# Designing a minibinder for an ArsR-type helix-turn-helix protein

The starting design is a 72-residue helical minibinder that lays its second helix across an HTH arsR-type domain-containing protein from Acetobacteraceae.

Target sequence: MSTLTPESARTLSEFLKVYTQPQRLLILDTLLRGERAVSDIESQTGVTQPTLSQQLATLRRAGVIVARRKSRAIFYALASDAETRRVRLLLGVANDASLPADAGSPYLCTASSPRRESGASFARVHPLL

Starting design: HLSPREKRRIFRGLRKAADRIYRRALARIARLRRQPAGRSPAAVELLDYLEDVAEVAHYWNLQKISEAERAA

The predicted pose of the binder on its target:
Amino acid sequence: MSTLTPESARTLSEFLKVYTQPQRLLILDTLLRGERAVSDIESQTGVTQPTLSQQLATLRRAGVIVARRKSRAIFYALASDAETRRVRLLLGVANDASLPADAGSPYLCTASSPRRESGASFARVHPLL
Amino acid sequence: HLSPREKRRIFRGLRKAADRIYRRALARIARLRRQPAGRSPAAVELLDYLEDVAEVAHYWNLQKISEAERAA
């Protein structure tokens, strides 16, 4: 079906809301690089408590991430290859949209650096994740 | 400088306190589930969410305690 109905538009909107909060995008960007312990997610994203626990619980309950418990730690990963592809596509849209450097997310192009003005150069020729 | 025995005693106590806080949170959620207001579909969803939030916070605490122990 190439044309949205009011019902399917609402369903799509609810689906996208799971991913499109800024703090969730930061968390998901970190998880593209592999499984992370909860304190590593905190340090790499700057998302602190109580929000960190709220966002991870939301993403887990939505089926976007999975938890693995080991000893005194909990690790998070993207739930599947399909979720990994979706997250790459969503982050790639921001790069393809050529967001202004001062308004753009410094995290969209790499996981290790919060500052990016030319992040689109990594994604501009390969919008497919 | 803490001796290795003193460090183990202190950090074991911190983990026991973290466990107690988590068990209290779970017990409060369980009590709310038994109330009539806790049985609606919306309340069940909220209580399930709060349980997941508590678990993340608990493991975060345990990891912070372990990091502090390694630094001490």

All structures and binding outcomes here are predicted from models of the target–binder complex, not measured.

Near one end of the interface, binder E45, D48 and D52 form salt bridges with target R61, and D52 also pairs with target R60. Binder Y49, V53 and V56 rest on the target helix that runs through S53, Q54, L56 and A57. Further along, binder E55 and Y59 face the target's strands around R69 and I74, while binder W60, Q63, K64 and E67 meet the target helix carrying V38, S39 and E42. The binder's first helix contributes R15, beside target R72.

## 1. D52E, E55Q and Y59F

Binder D52 pairs with target R60 and R61, E55 pairs with target R69, and Y59 lies against target R69, R72, A73 and I74. Changed together, they give a poorer predicted binder than the start.

E52 keeps its salt bridges and F59 keeps the tyrosine's neighbors, but neutral Q55 only grazes target R69. The pose shifts, and binder D48 loses its bridge to target R61. Weaker charge pairing is a plausible cause, though no single change can be blamed.

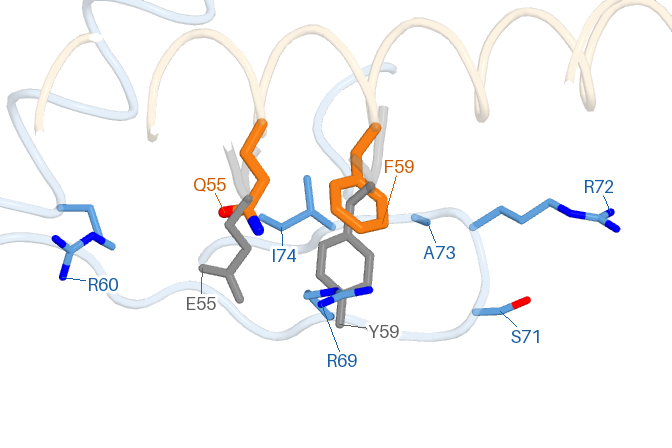
Y59F and E55Q near target R60, R69, R72 and I74, with old side chains in gray, new ones in orange and target residues in blue. Each close-up shows one of several predicted models, with close polar atoms joined by dashes; only those that persist from model to model count as bonds in the text.

## 2. Y59L and Q63L

Leucine replaces both binder Y59, whose ring sits by target R72 and I74, and Q63, which hydrogen-bonds to the side chain and backbone of target S39. The design is predicted to bind far worse.

The model cannot place it reliably, so there are no new contacts to read. Leucine offers neither a flat ring nor a side-chain hydrogen bond, and either loss could matter.

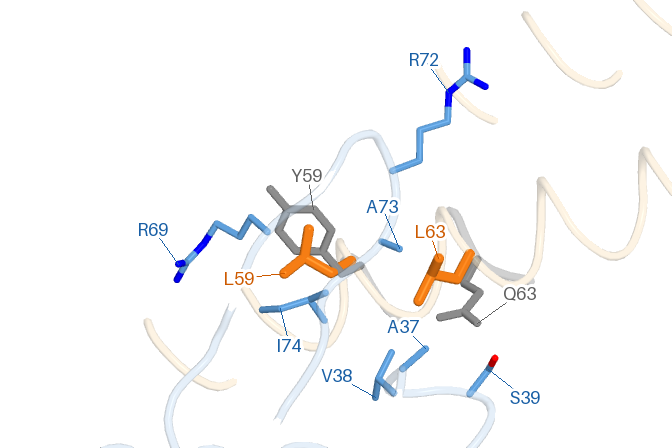
Y59L and Q63L laid onto the earlier pose, near target S39, R69, R72 and I74.

## 3. Y59L and E67R

Y59L again removes the ring beside target R72 and I74, now with a charge reversal at binder E67, a hydrogen-bond partner of target S39. This pair comes out far behind in the prediction.

No dependable binding arrangement emerges. Sharing Y59L with design 2 makes the lost ring a suspect, but the accompanying changes could each do harm too.

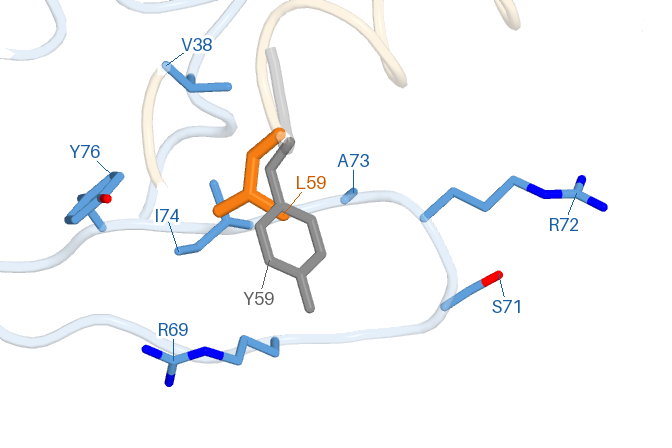
Y59L laid onto the earlier pose, among target R69, R72, A73 and I74.

## 4. R15G, E55L and E67S

Binder R15 touches target R72 despite their like charges, E55 bridges to target R69, and E67 bonds to target S39. Replacing all three is predicted to diminish binding sharply.

The complex is too uncertain to interpret. Any relief from repulsion at position 15 may be outweighed by the lost salt bridge, the shorter reach at 67 or glycine's tendency to loosen a helix.

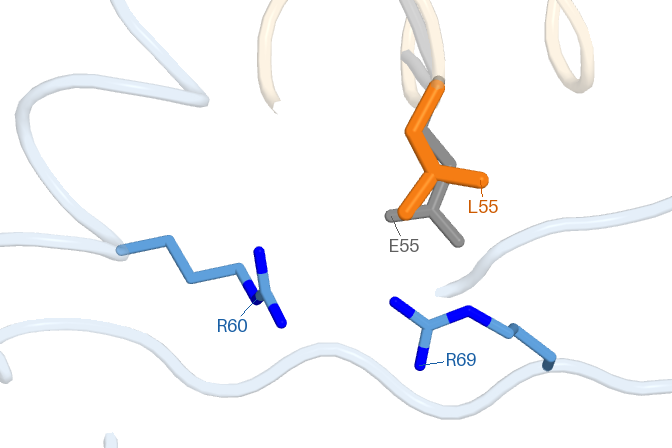
E55L laid onto the earlier pose, beside target R60 and R69.

## 5. Y49F

Binder Y49 rests against target Q54, A57 and R61, and phenylalanine removes only its hydroxyl. The result is a far poorer predicted binder, with no trustworthy placement on the target.

The starting contacts do not explain so large an effect, since they include no hydrogen bond from that hydroxyl. A polar ring tip may simply suit these mostly polar neighbors.

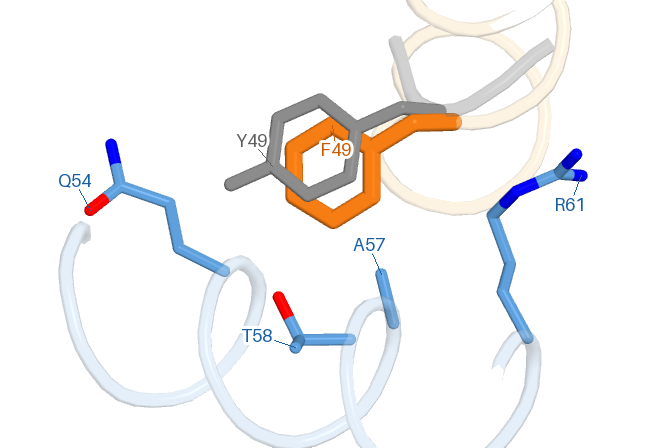
Y49F laid onto the earlier pose, near target Q54, A57, T58 and R61.

## 6. Y49F and D52N

This design combines Y49F, beside target Q54, A57 and R61, with neutralizing binder D52, the partner of target R60 and R61. It falls far behind the starting design in the prediction.

Again the model finds no convincing fit. Asparagine cannot form salt bridges, but Y49F does comparable damage alone, so the cost of D52N is unknown.

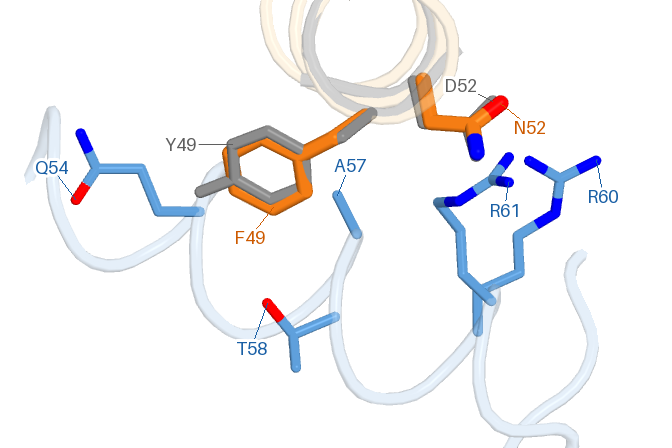
Y49F and D52N laid onto the earlier pose, facing target Q54, A57, R60 and R61.

## 7. Y59E

An acid replaces binder Y59, which lies against target R69, R72, A73 and I74. Predicted binding is much worse.

E59 still touches target I74 and gains a hydrogen bond to target Y76, but leaves the other neighbors. The salt bridges from binder D48 and E55 disappear, binder R15 leaves target R72, and binder E67 approaches the like-charged target D40. Despite the nearby arginines, this site seems to need a broad ring more than a negative charge.

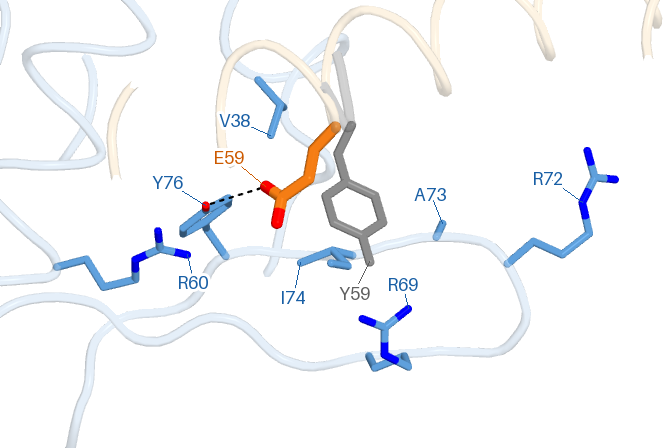
Y59E among target R69, R72, I74 and Y76.

## 8. E55V

Binder E55, the salt-bridge partner of target R69, becomes valine. The change is predicted to diminish binding.

V55 only brushes target R69 and I74, the pose moves, and binder Y49 loses touch with target R61. A short, nonpolar side chain apparently cannot make up for the charge pair.

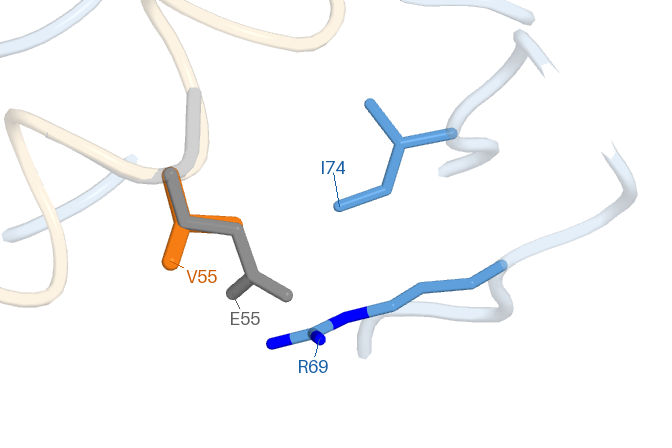
E55V near target R69 and I74, with the old binder laid onto the new pose.

## 9. V56A and L62R

Binder V56 nestles against target S53 and L56, while binder L62 leans on target R72. With alanine and arginine in their places, the design is predicted to bind far worse.

Its position on the target is unresolved. Alanine could leave a gap in the middle of the interface, and the new arginine could repel target R72, but these effects cannot be separated.

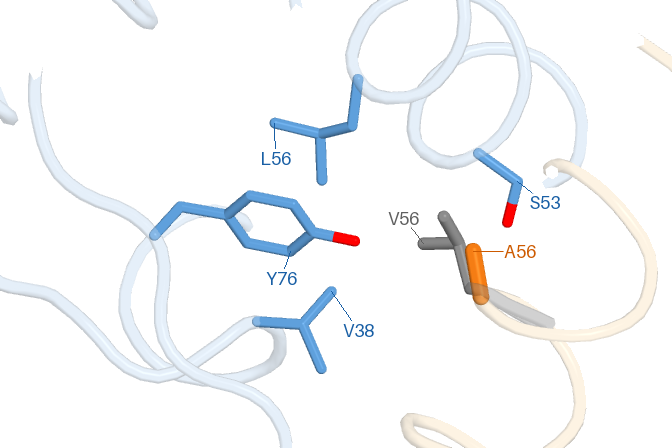
V56A laid onto the earlier pose, near target V38, S53, L56 and Y76.

## 10. E55D

Aspartate shortens binder E55, which pairs with target R69, by one carbon. This design comes out behind in the prediction.

D55 still makes the salt bridge, so the contacts alone do not account for the drop. Together with design 8, this suggests that glutamate's reach, or its greater comfort in a helix, matters alongside its charge.

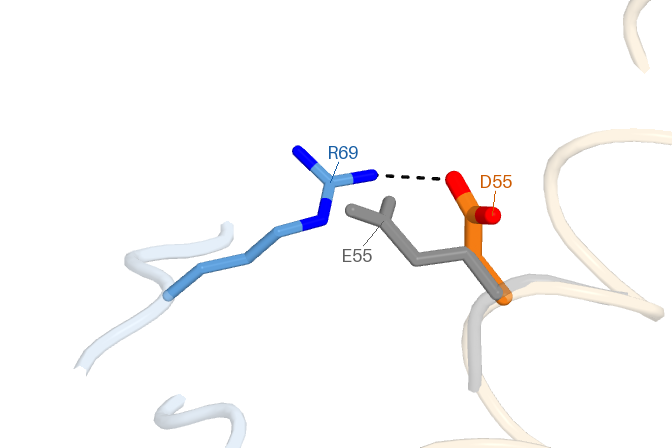
E55D beside target R69, with the old binder laid onto the new pose.

## 11. E45Y and V56M

Larger side chains replace binder E45, which bridges to target R61, and binder V56, which contacts target S53 and L56. The combination is a far poorer predicted binder.

The model gives no reliable complex. Methionine may crowd the space that valine fills, although E45Y also removes a charge and adds bulk.

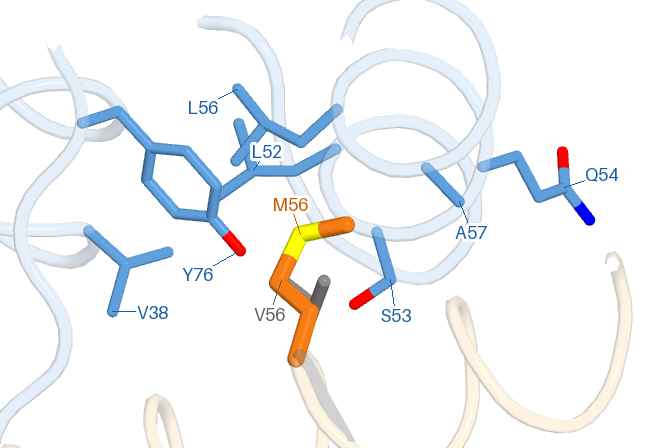
V56M laid onto the earlier pose, among target V38, S53, L56 and Y76.

## 12. W60F

Binder W60 covers target V38, E42 and Q49 and hydrogen-bonds to E42. With phenylalanine here, predicted binding is about the same, and the starting design remains the best design so far.

F60 gives up the hydrogen bond but keeps those neighbors and adds target S39 and L52. Elsewhere, binder D48 loses its salt bridge and binder E67 nears target D40. Aromatic coverage appears to count for more than tryptophan's hydrogen bond.

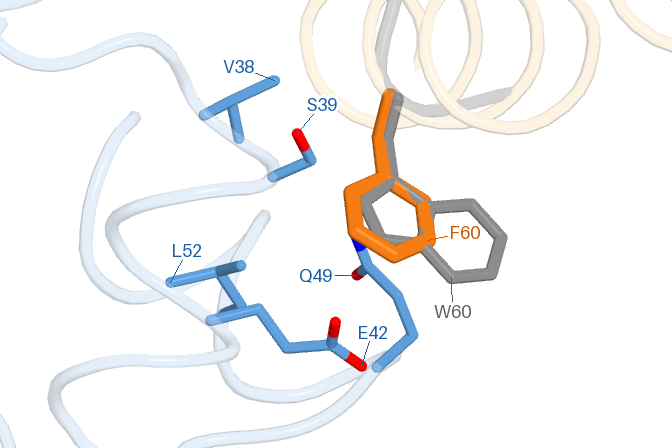
W60F against target V38, S39, E42, Q49 and L52.

## 13. E45Q

Glutamine removes the charge from binder E45, a partner of target R61. The prediction is essentially level, and the change is not kept.

Q45 makes only glancing contact with the arginine. This bridge seems dispensable, perhaps because binder D48 and D52 also serve target R61.

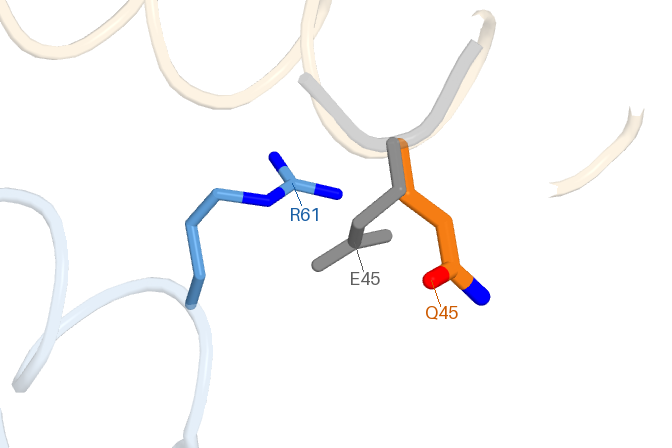
E45Q beside target R61.

## 14. R15Y, D52Y and Y59I

Binder R15 sits by target R72, D52 pairs with target R60 and R61, and Y59 spans the surface from target R69 to I74. Changing all three leaves the design far behind in the prediction.

No credible pose is found. Losing the ring at 59 fits the earlier pattern, but swapping the acid at 52 for a bulky tyrosine could be just as costly.

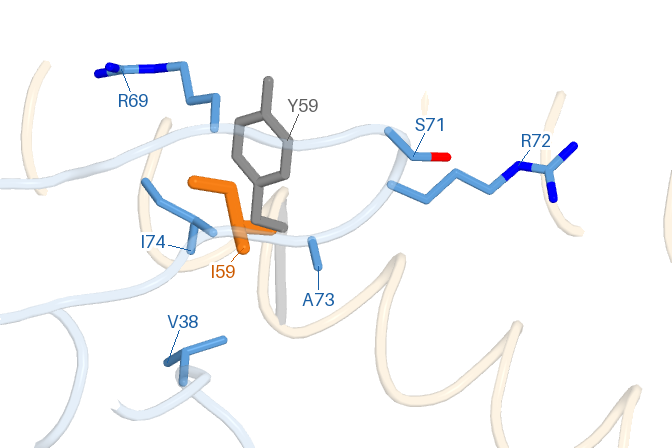
Y59I laid onto the earlier pose, near target R69, R72, A73 and I74.

## 15. R15Q, A57Y and W60L

These changes affect binder R15 beside target R72, binder A57, whose backbone hydrogen-bonds to target S53, and binder W60 over target V38, E42 and Q49. Together they are predicted to diminish binding greatly.

The binder has no well-defined placement. Tyrosine may not fit where the two chains approach so closely, and leucine lacks the ring that F60 preserves, though neither is tested alone.

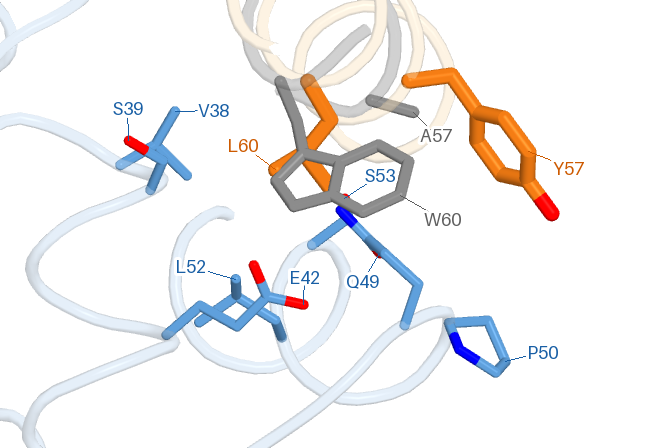
W60L and A57Y laid onto the earlier pose, near target V38, E42, Q49 and S53.

## 16. Q63E

Binder Q63, hydrogen-bonded to the side chain and backbone of target S39, becomes an acid of nearly the same shape. The change is predicted to boost binding, making this the best design so far.

E63 keeps those bonds, adds one to the backbone of target I74 and touches target A73. Both carboxylate oxygens can accept hydrogen bonds, which probably suits a site lined with backbone NH groups.

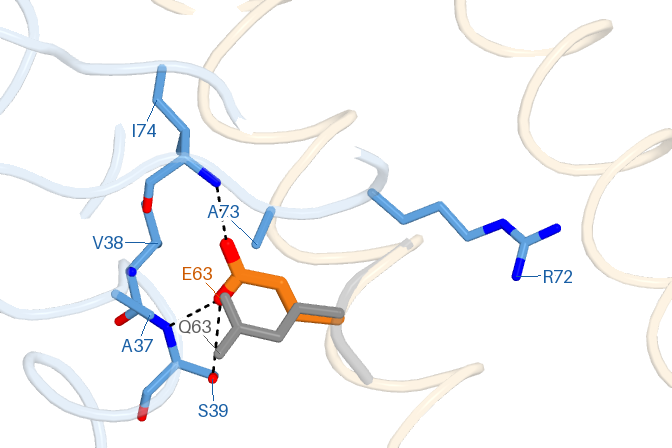
Q63E between target S39, A73 and I74, with the old binder laid onto the new pose.

## 17. I21R and L46Y

On the Q63E background, two binder residues without consistent target contacts change: I21 in the first helix and L46 in the second. The design comes out ahead in the prediction, and both changes are carried forward.

Neither R21 nor Y46 engages the target consistently, so contacts do not explain the gain. An effect on the binder's own fold or surface is possible.

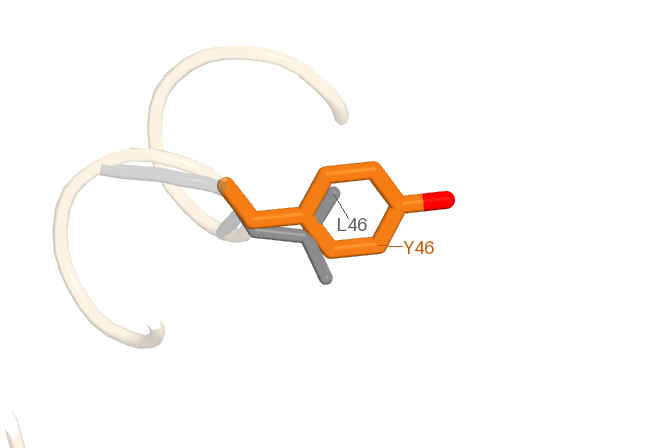
L46Y with the old binder laid onto the new pose, and no target residue close enough to draw.

## 18. D48N

Binder D48 forms a salt bridge with target R61 in the best design so far. Replacing it with asparagine leaves predicted binding about unchanged, so design 17 stays in place.

N48 hardly reaches the arginine, while binder E55 gains contact with target I74. As with E45Q, one acid around target R61 appears expendable.

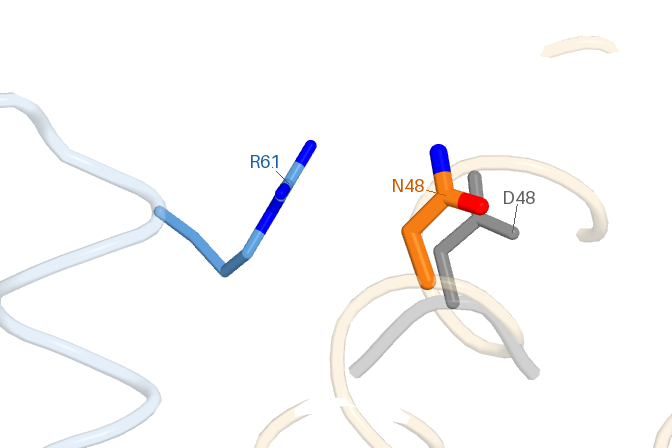
D48N beside target R61.

## 19. A27R, D48N and V56T

In design 17, binder A27 has no regular target contact, D48 pairs with target R61, and V56 touches target V38, S53 and L56. Changing all three gives a better predicted binder, and all are kept.

T56 stays against target V38 and S53 and trades contact with target L56 for a hydrogen bond to target Y76. N48 rests on target R61, and R27 remains without a steady partner. Binder D52 moves its close contact from target R61 to R60, E55 touches target I74, and E63 loses a bond to the target V38 backbone. Threonine adds a hydroxyl at about valine's size, an attractive explanation, but V56T is never tested alone.

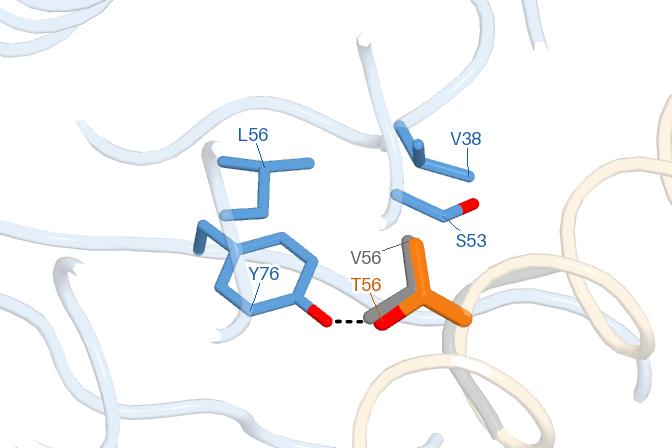
V56T among target V38, S53, L56 and Y76, with the old binder laid onto the new pose.

## The final design

Design 19 is the best overall and is predicted to bind far better than the start, with a confidently modeled interface. It carries I21R, A27R, L46Y, D48N, V56T and Q63E.

Final sequence: HLSPREKRRIFRGLRKAADRRYRRALRRIARLRRQPAGRSPAAVEYLNYLEDVAETAHYWNLEKISEAERAA

In this complex, binder Y46 does reach target F122, while binder L50 and R28 touch target L128 and L129 near the end of the chain.

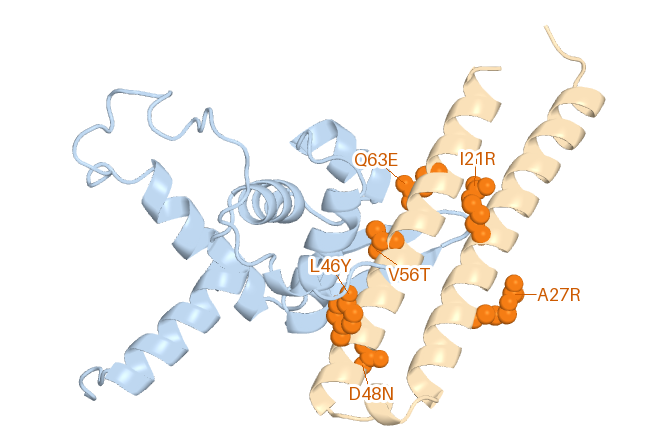
The whole final complex, with the target in pale blue, the binder in pale orange and side chains that differ from the start as orange spheres.

## What this target wants from a binder

The predictions favor a helix that combines aromatic coverage with well-placed acids. Tyrosine is preferred at binder position 49, against target Q54 and A57, and at 59, against target R69 to I74. Position 60 accepts tryptophan or phenylalanine over target V38.

Glutamate is favored at binder 55, reaching target R69, and at 63, between target S39 and I74. The best design also keeps aspartate at 52 for target R60 and R61, and has threonine at 56 bonding to target Y76, though neither position is tested alone. The charge at binder 45 or 48 can be removed individually at little predicted cost.

The single-change predictions argue against dropping the hydroxyl at binder 49, putting an acid at 59, and making 55 shorter or nonpolar. Combined changes suggest, less firmly, avoiding aliphatic residues at 59 and 60, a large size change at 56, and bulk at 57.